Student: The target is the small ribosomal subunit protein uS8 from Candidatus Liptonbacteria: MYYDLLARIQNAERAGKESVIGRFSKLSFAVARILKDEGYVGEVHKKSVGKLDHIEIRLLKGAKARAITGFKIISKPSRRLYVTAQNLRSVRQGHGTAVISTSKGVMTGKEAKKNNIGGEYLFEVW

The starting binder is a nanobody: QVQLQESGGGLVQAGGSLRLSCAASGSTSSIKAMGWYRQAPGKEREQVAGILSDGLFGYADSVKGRFTISRDNDTVYLQMNSLKPEDTAVYYCAAGLSEDLKDESSFDYWGQGTQVTVSS

Predicted structure:
Amino acid sequence: MYYDLLARIQNAERAGKESVIGRFSKLSFAVARILKDEGYVGEVHKKSVGKLDHIEIRLLKGAKARAITGFKIISKPSRRLYVTAQNLRSVRQGHGTAVISTSKGVMTGKEAKKNNIGGEYLFEVW
Amino acid sequence: QVQLQESGGGLVQAGGSLRLSCAASGSTSSIKAMGWYRQAPGKEREQVAGILSDGLFGYADSVKGRFTISRDNDTVYLQMNSLKPEDTAVYYCAAGLSEDLKDESSFDYWGQGTQVTVSS
Repeated sequence: MYYDLLARIQNAERAGKESVIGRFSKLSFAVARILKDEGYVGEVHKKSVGKLDHIEIRLLKGAKARAITGFKIISKPSRRLYVTAQNLRSVRQGHGTAVISTSKGVMTGKEAKKNNIGGEYLFEVW
Repeated sequence: QVQLQESGGGLVQAGGSLRLSCAASGSTSSIKAMGWYRQAPGKEREQVAGILSDGLFGYADSVKGRFTISRDNDTVYLQMNSLKPEDTAVYYCAAGLSEDLKDESSFDYWGQGTQVTVSS
């Protein structure tokens, strides 16, 4: 589940590591690509080792790197939560990112609102 | 105090549709959550759908894709499509003062219920 991946990225950034390895899933990979597009991480690669697939995420370095300060999981398997496009709001006054799973794929809250599409509200990161 | 009035129940054949309404009155500004529960004969009451004041909403797996919850001010709606005999139950509107859809304890006020009967 991508929850563990988010925590691993945050911890690795605080420890000054160059990369993070996580277990592959279609959802975790989609989440990682959004984090790259939003400037939180660098290159994202799927790697296969025997029968198991992994995600390798390179971390950004330097004063201009946008580190993950925090994240909040919204929709959980025990209680899934959804939002309409009309009710999407900016995260942290525009300094954070909401991640939404829609019928058109996993995307940011900003992109979901632009496309006038709602979906499952996965998490917020800032 | 909050009072809840359900409407829209009735008899419908399988595959049909119904729209339930729940109008809240009284001290409605304190409501943080509204939702629908149902109870079939001989079964425990179960959550169907709920909506929070911030616009987040959720569904039970058994109704996802067929039912849609929405809210207009102090009225919450449940559009029920592709109805099945298994959806036959008394449907209850509920309202809560906490921003939480966890379970029945999240809800402080309950309606009297409206019967929905789906014939095969």

How does it sit on the target?

Tutor: Mainly through CDR2, which lies against a target strand. Numbering sequentially along each chain, without an antibody scheme, binder Leu56 rests on target Val83 and Tyr121. Binder Phe57 makes a backbone-to-backbone hydrogen bond with target Tyr82 and packs against Tyr82, Val83 and Thr84. Framework Lys64 also hydrogen-bonds to Tyr82. All structures and binding changes here are computed predictions, with no laboratory measurement behind them.

Student: Each trial starts from the best design so far, the incumbent. Would Phe57Tyr in the binder raise or lower binding?

Tutor: Lower it, most likely. The replacement adds only a hydroxyl, yet the fit against target Tyr82, Val83 and Thr84 gives way to an uncertain pose. Perhaps a polar tip is hard to accommodate there.

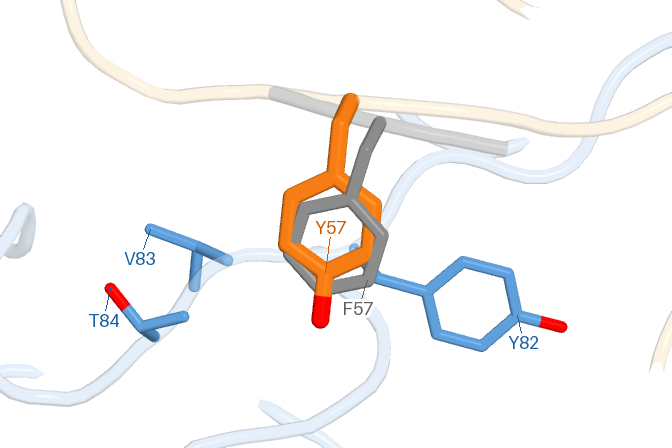
Phe57Tyr, with the old side chain gray, the new one orange, and target Tyr82, Val83 and Thr84 blue. Only one of the repeated predictions is pictured each time, with dashes for its possible hydrogen bonds; the text goes by what most predictions agree on, which may be fewer bonds.

Student: Would Leu56Ile be preferred over the incumbent?

Tutor: No, the incumbent is predicted to bind better. Leucine lies against target Val83 and Tyr121, whereas the isoleucine variant cannot be placed reliably. The two have the same size, which suggests that the position of the branch matters.

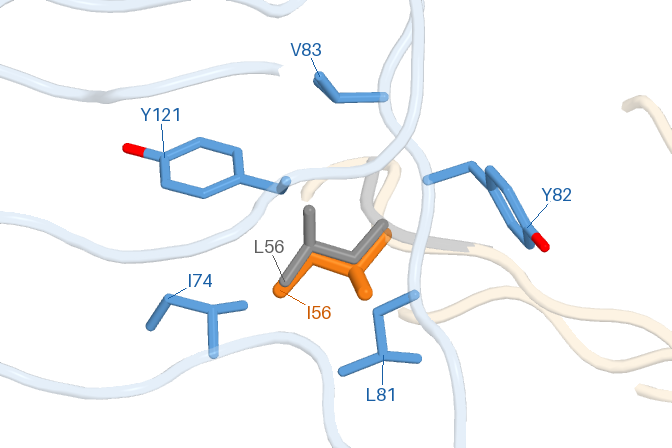
Leu56Ile laid onto the earlier pose, near target Leu81, Val83 and Tyr121.

Student: Is binding gained or reduced with Phe57Leu?

Tutor: Reduced, in the prediction, and no dependable pose emerges. Leucine is still hydrophobic, but probably cannot cover target Tyr82 through Thr84 as the flat ring does.

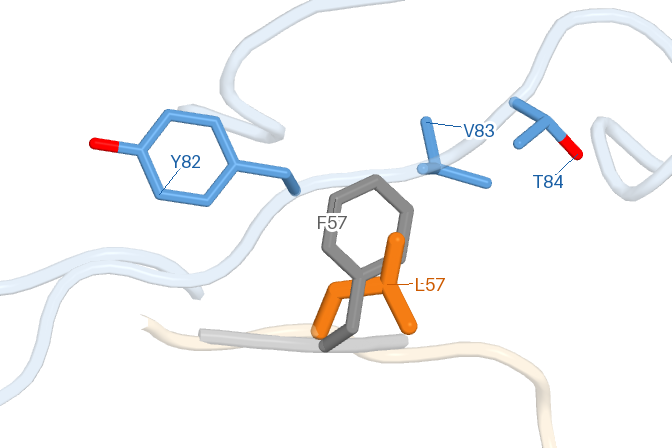
Phe57Leu superimposed on the earlier pose, with target Tyr82, Val83 and Thr84.

Student: Should I expect Tyr59Arg to raise or lower binding?

Tutor: Neither; predicted binding is about the same, so the incumbent stays. Neither side chain keeps a consistent hold on the target from this CDR2 position. Binder Phe57 loses its contact with target Thr84, at no apparent cost.

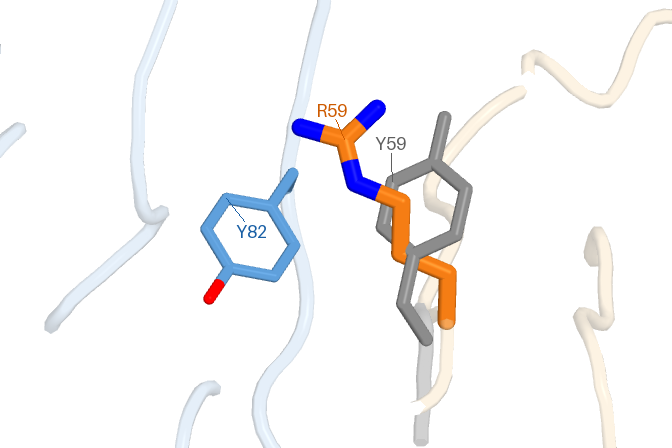
Tyr59Arg beside target Tyr82.

Student: Would the Phe57Asp variant engage the target better?

Tutor: No, it is expected to bind worse, and its placement is uncertain. A short, charged side chain likely makes a poor substitute for a ring against target Tyr82 and Val83, since burying a carboxylate means stripping away its water.

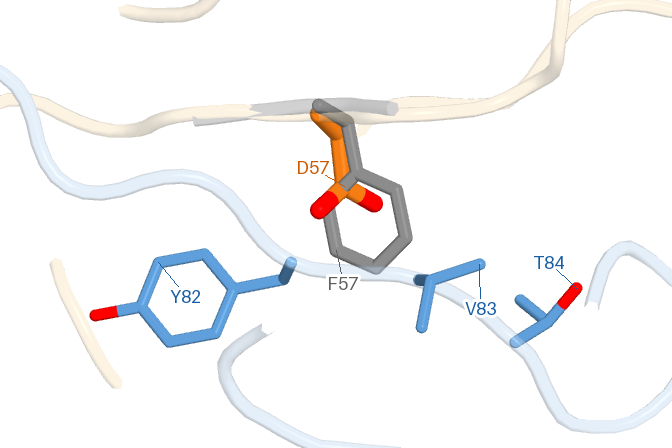
Phe57Asp laid onto the earlier pose, with target Tyr82, Val83 and Thr84.

Student: Does Lys102Trp gain or lose binding?

Tutor: It brings a large predicted gain and becomes the incumbent. This CDR3 lysine only grazes target Arg79, a loop residue of like charge, while tryptophan packs against it. An indole offers a broad face to an arginine side chain, and removing the positive charge may help too.

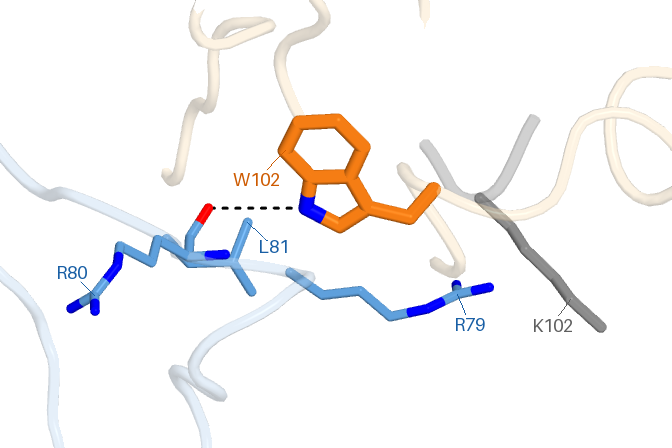
Lys102Trp with target Arg79, Arg80 and Leu81.

Student: With Trp102 in place, would Leu56Ile raise or lower binding?

Tutor: Lower it sharply, by the prediction. Isoleucine keeps target Tyr121 but touches Leu81 in place of Val83. Branching next to the backbone may prevent the fit that leucine achieves, which would agree with the earlier trial.

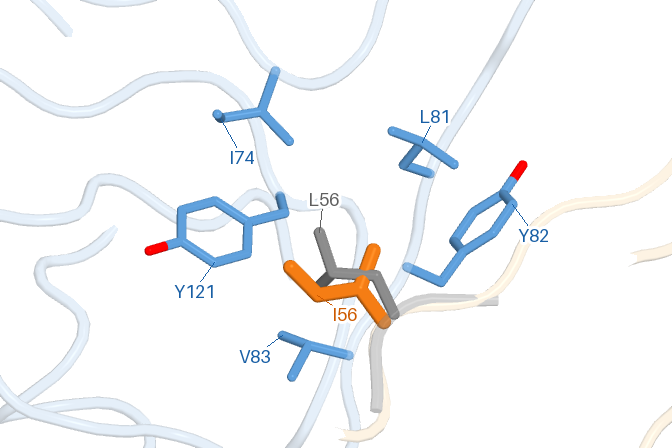
Leu56Ile among target Ile74, Leu81, Val83 and Tyr121.

Student: Would Trp102Asp be preferred over the incumbent?

Tutor: No, the incumbent has better modelled binding. Despite its opposite charge, aspartate scarcely reaches target Arg79, where tryptophan packs. Binder Gln47 gains a hydrogen bond to that arginine, but binder Asp100 loses its salt bridge to it. The new bond apparently cannot cover the losses.

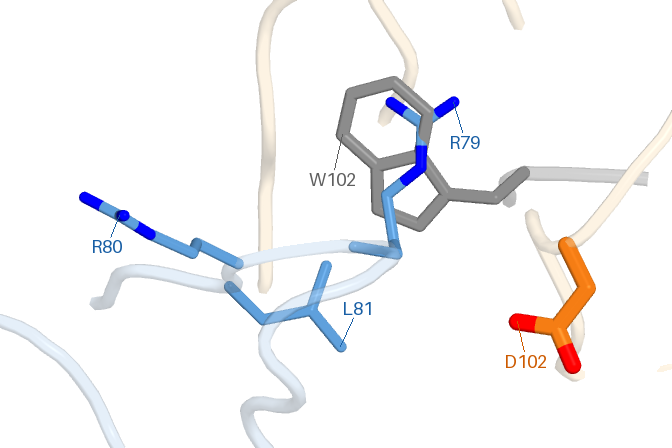
Trp102Asp with target Arg79, Arg80 and Leu81.

Student: Is binding gained or reduced with Phe57Ala?

Tutor: Greatly reduced, as computed, with no trustworthy pose. Alanine could in principle keep the backbone bond to target Tyr82, so the ring's packing may be what holds that stretch of backbone in place.

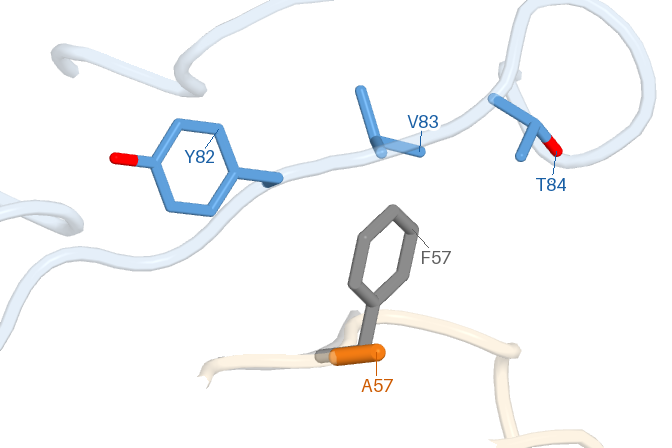
Phe57Ala superimposed on the earlier pose, with target Tyr82, Val83 and Thr84.

Student: Which way would Leu101Ala move binding?

Tutor: Down, the prediction says. This CDR3 leucine meets target Leu81, and alanine makes no lasting contact. Binder Trp102 picks up Leu81, while the salt bridge from binder Asp100 to target Arg79 disappears. Leucine may both supply hydrophobic contact and help position its loop.

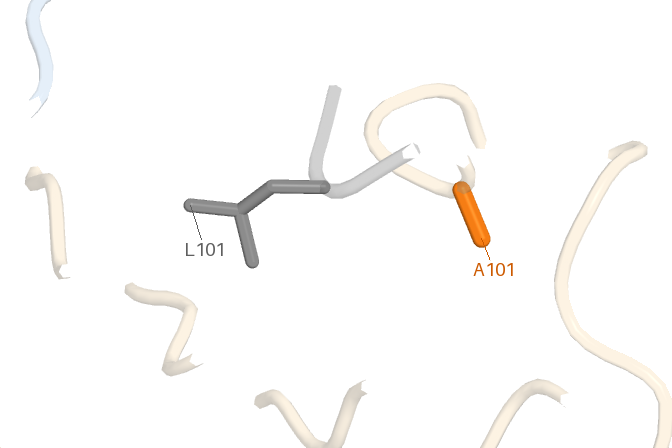
Leu101Ala, with the old binder laid onto the new pose and no target residue close enough to draw.

Student: Would the Asp100Trp variant be favored?

Tutor: No, the incumbent is expected to bind better. Tryptophan packs against target Arg79, but gives up aspartate's salt bridge to it. With Trp102 already on that arginine, another bulky ring in CDR3 may have little to add.

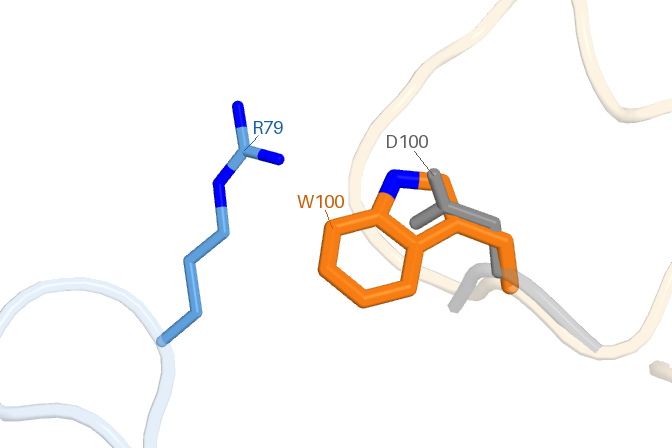
Asp100Trp beside target Arg79.

Student: Does Trp102Glu gain or lose binding?

Tutor: It loses predicted binding. Glutamate reaches farther than aspartate and does form a salt bridge with target Arg79, in place of the ring's packing. Both acids fall short of tryptophan, so broad contact seems more valuable here than complementary charge.

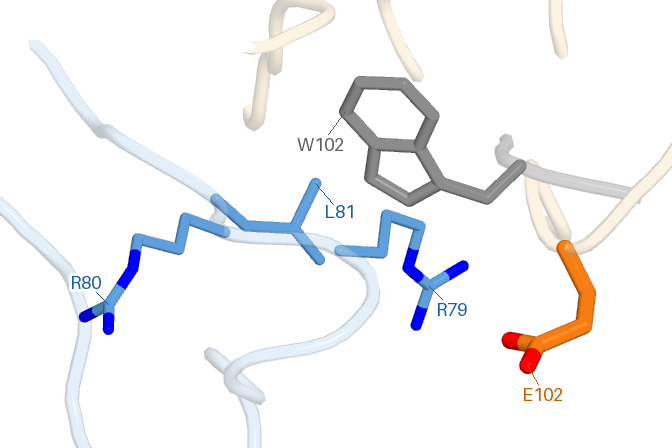
Trp102Glu with target Arg79, Arg80 and Leu81.

Student: Would Gly55Asp raise or lower binding?

Tutor: It is expected to lower it greatly. This CDR2 glycine just brushes target Tyr82 and Asn87, the latter in a helix, and the variant has no settled pose. There may be little room for a side chain, or the loop may need backbone angles that glycine adopts most easily.

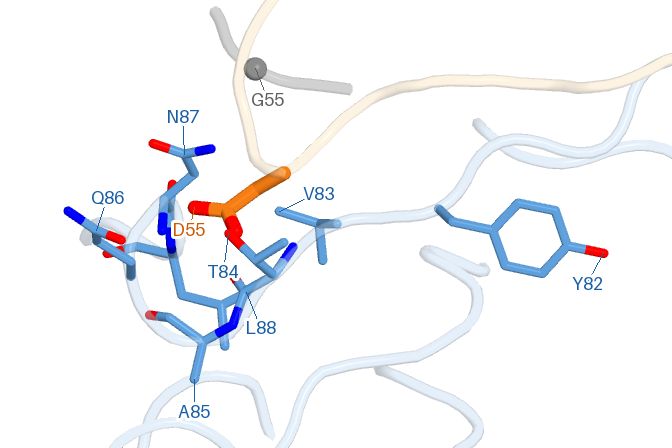
Gly55Asp laid onto the earlier pose, near target Tyr82 through Leu88.

Student: Would Phe57Leu be preferred now that the incumbent carries Trp102?

Tutor: No, predicted binding is again worse. Leucine retains the backbone bond and packing with target Tyr82, and binder Lys64 gains packing there, but the contacts with target Val83 and Thr84 go. That supports the idea that the ring's wider coverage matters.

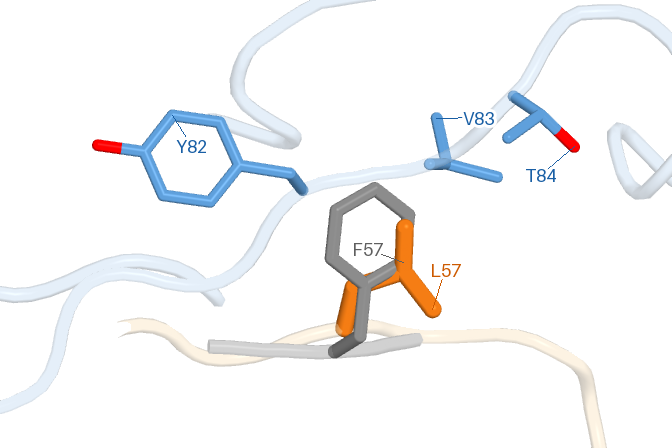
Phe57Leu with target Tyr82, Val83 and Thr84.

Student: Is binding gained or reduced with Phe57Ile?

Tutor: Much reduced in the prediction, and the binder's position becomes unclear. Isoleucine lacks the ring that spans target Tyr82 through Thr84, and its branch may also crowd the paired backbones.

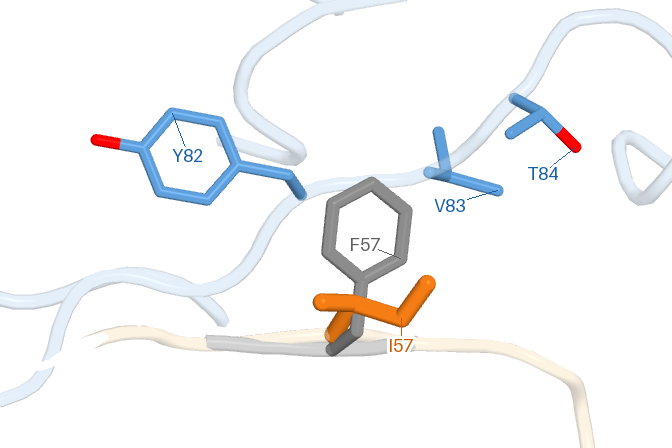
Phe57Ile superimposed on the earlier pose, with target Tyr82, Val83 and Thr84.

Student: Would Gly55Tyr be expected to raise or lower binding?

Tutor: Lower it by a wide predicted margin. Glycine's light touch on target Tyr82 and Asn87 gives way to an unreliable pose. A small acid and a large aromatic both fare badly, which points to a need for glycine's size or flexibility.

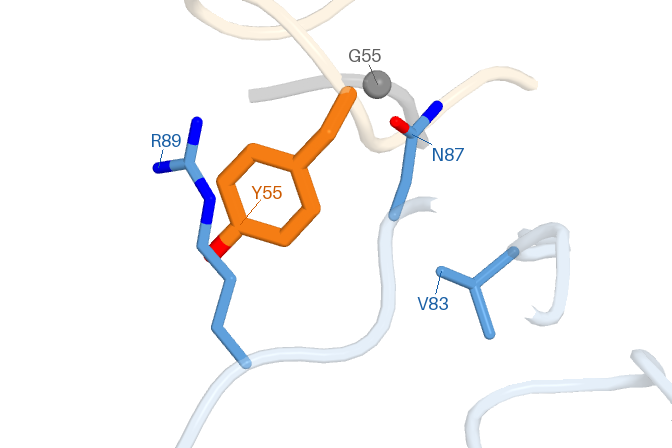
Gly55Tyr with target Val83, Asn87 and Arg89.

Student: Would Gly58Asn be preferred over the incumbent?

Tutor: Yes, it is predicted to bind better and is carried forward. Like glycine, this CDR2 asparagine only skims target Arg80 and Tyr82, so its own contacts don't explain the gain. Elsewhere, binder Trp102 adds packing against target Leu81, and binder Asp100 loses its salt bridge to target Arg79, which suggests that the bridge is dispensable.

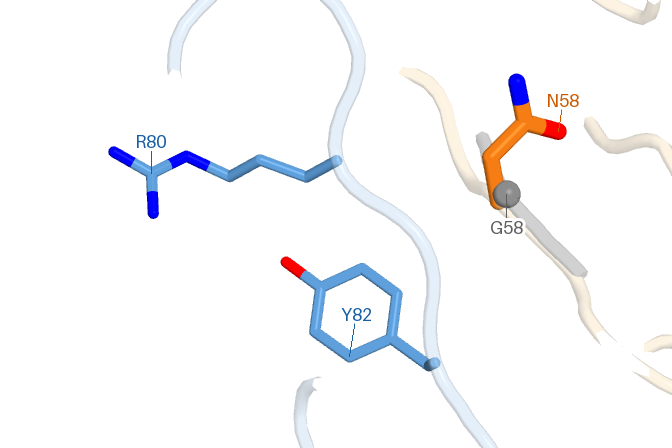
Gly58Asn with target Arg80 and Tyr82.

Student: Is binding gained or reduced with Tyr59Ile?

Tutor: Gained, as modelled, making this the incumbent. Tyrosine has no stable target contact, whereas isoleucine settles against target Tyr82. A compact hydrophobic group seems to meet that ring better than the longer tyrosine or arginine. Binder Phe57 gives up target Thr84 along the way.

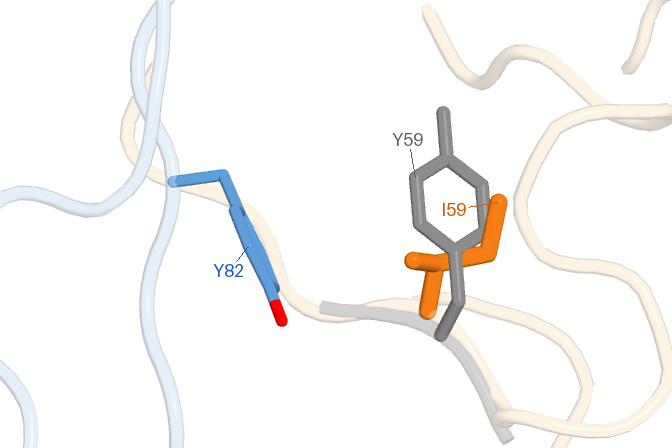
Tyr59Ile beside target Tyr82.

Student: Which design comes out best overall?

Tutor: Lys102Trp/Gly58Asn/Tyr59Ile, which has a confidently modelled interface and is predicted to bind far better than the start: QVQLQESGGGLVQAGGSLRLSCAASGSTSSIKAMGWYRQAPGKEREQVAGILSDGLFNIADSVKGRFTISRDNDTVYLQMNSLKPEDTAVYYCAAGLSEDLWDESSFDYWGQGTQVTVSS

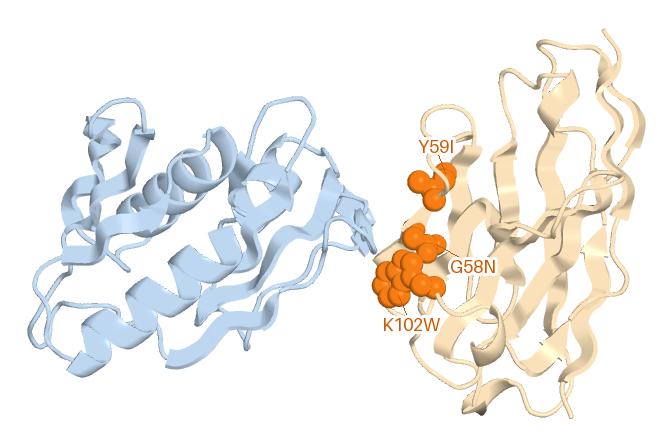
The final complex, with the target pale blue, the binder pale orange, and the Lys102Trp/Gly58Asn/Tyr59Ile side chains as orange spheres.

Student: What does this target want from a binder?

Tutor: The predictions favor well-shaped hydrophobic contact along its strand from Leu81 to Val83, extending to Tyr121 and Arg79. In CDR2, that means Leu56 against target Leu81, Val83 and Tyr121, and Phe57 covering Tyr82 and Val83 while keeping its backbone bond. Binder Ile59 and Lys64 also gather on target Tyr82, the lysine adding a hydrogen bond. Glycine is favored at binder position 55, and asparagine at 58 for less clear reasons.

In CDR3, they favor the broad ring of Trp102 against target Arg79 and Leu81, with binder Asp100 and Leu101 retained. They disfavor adding a side chain at 55, isoleucine at 56, acids at 102, and every replacement tried at 57, even tyrosine.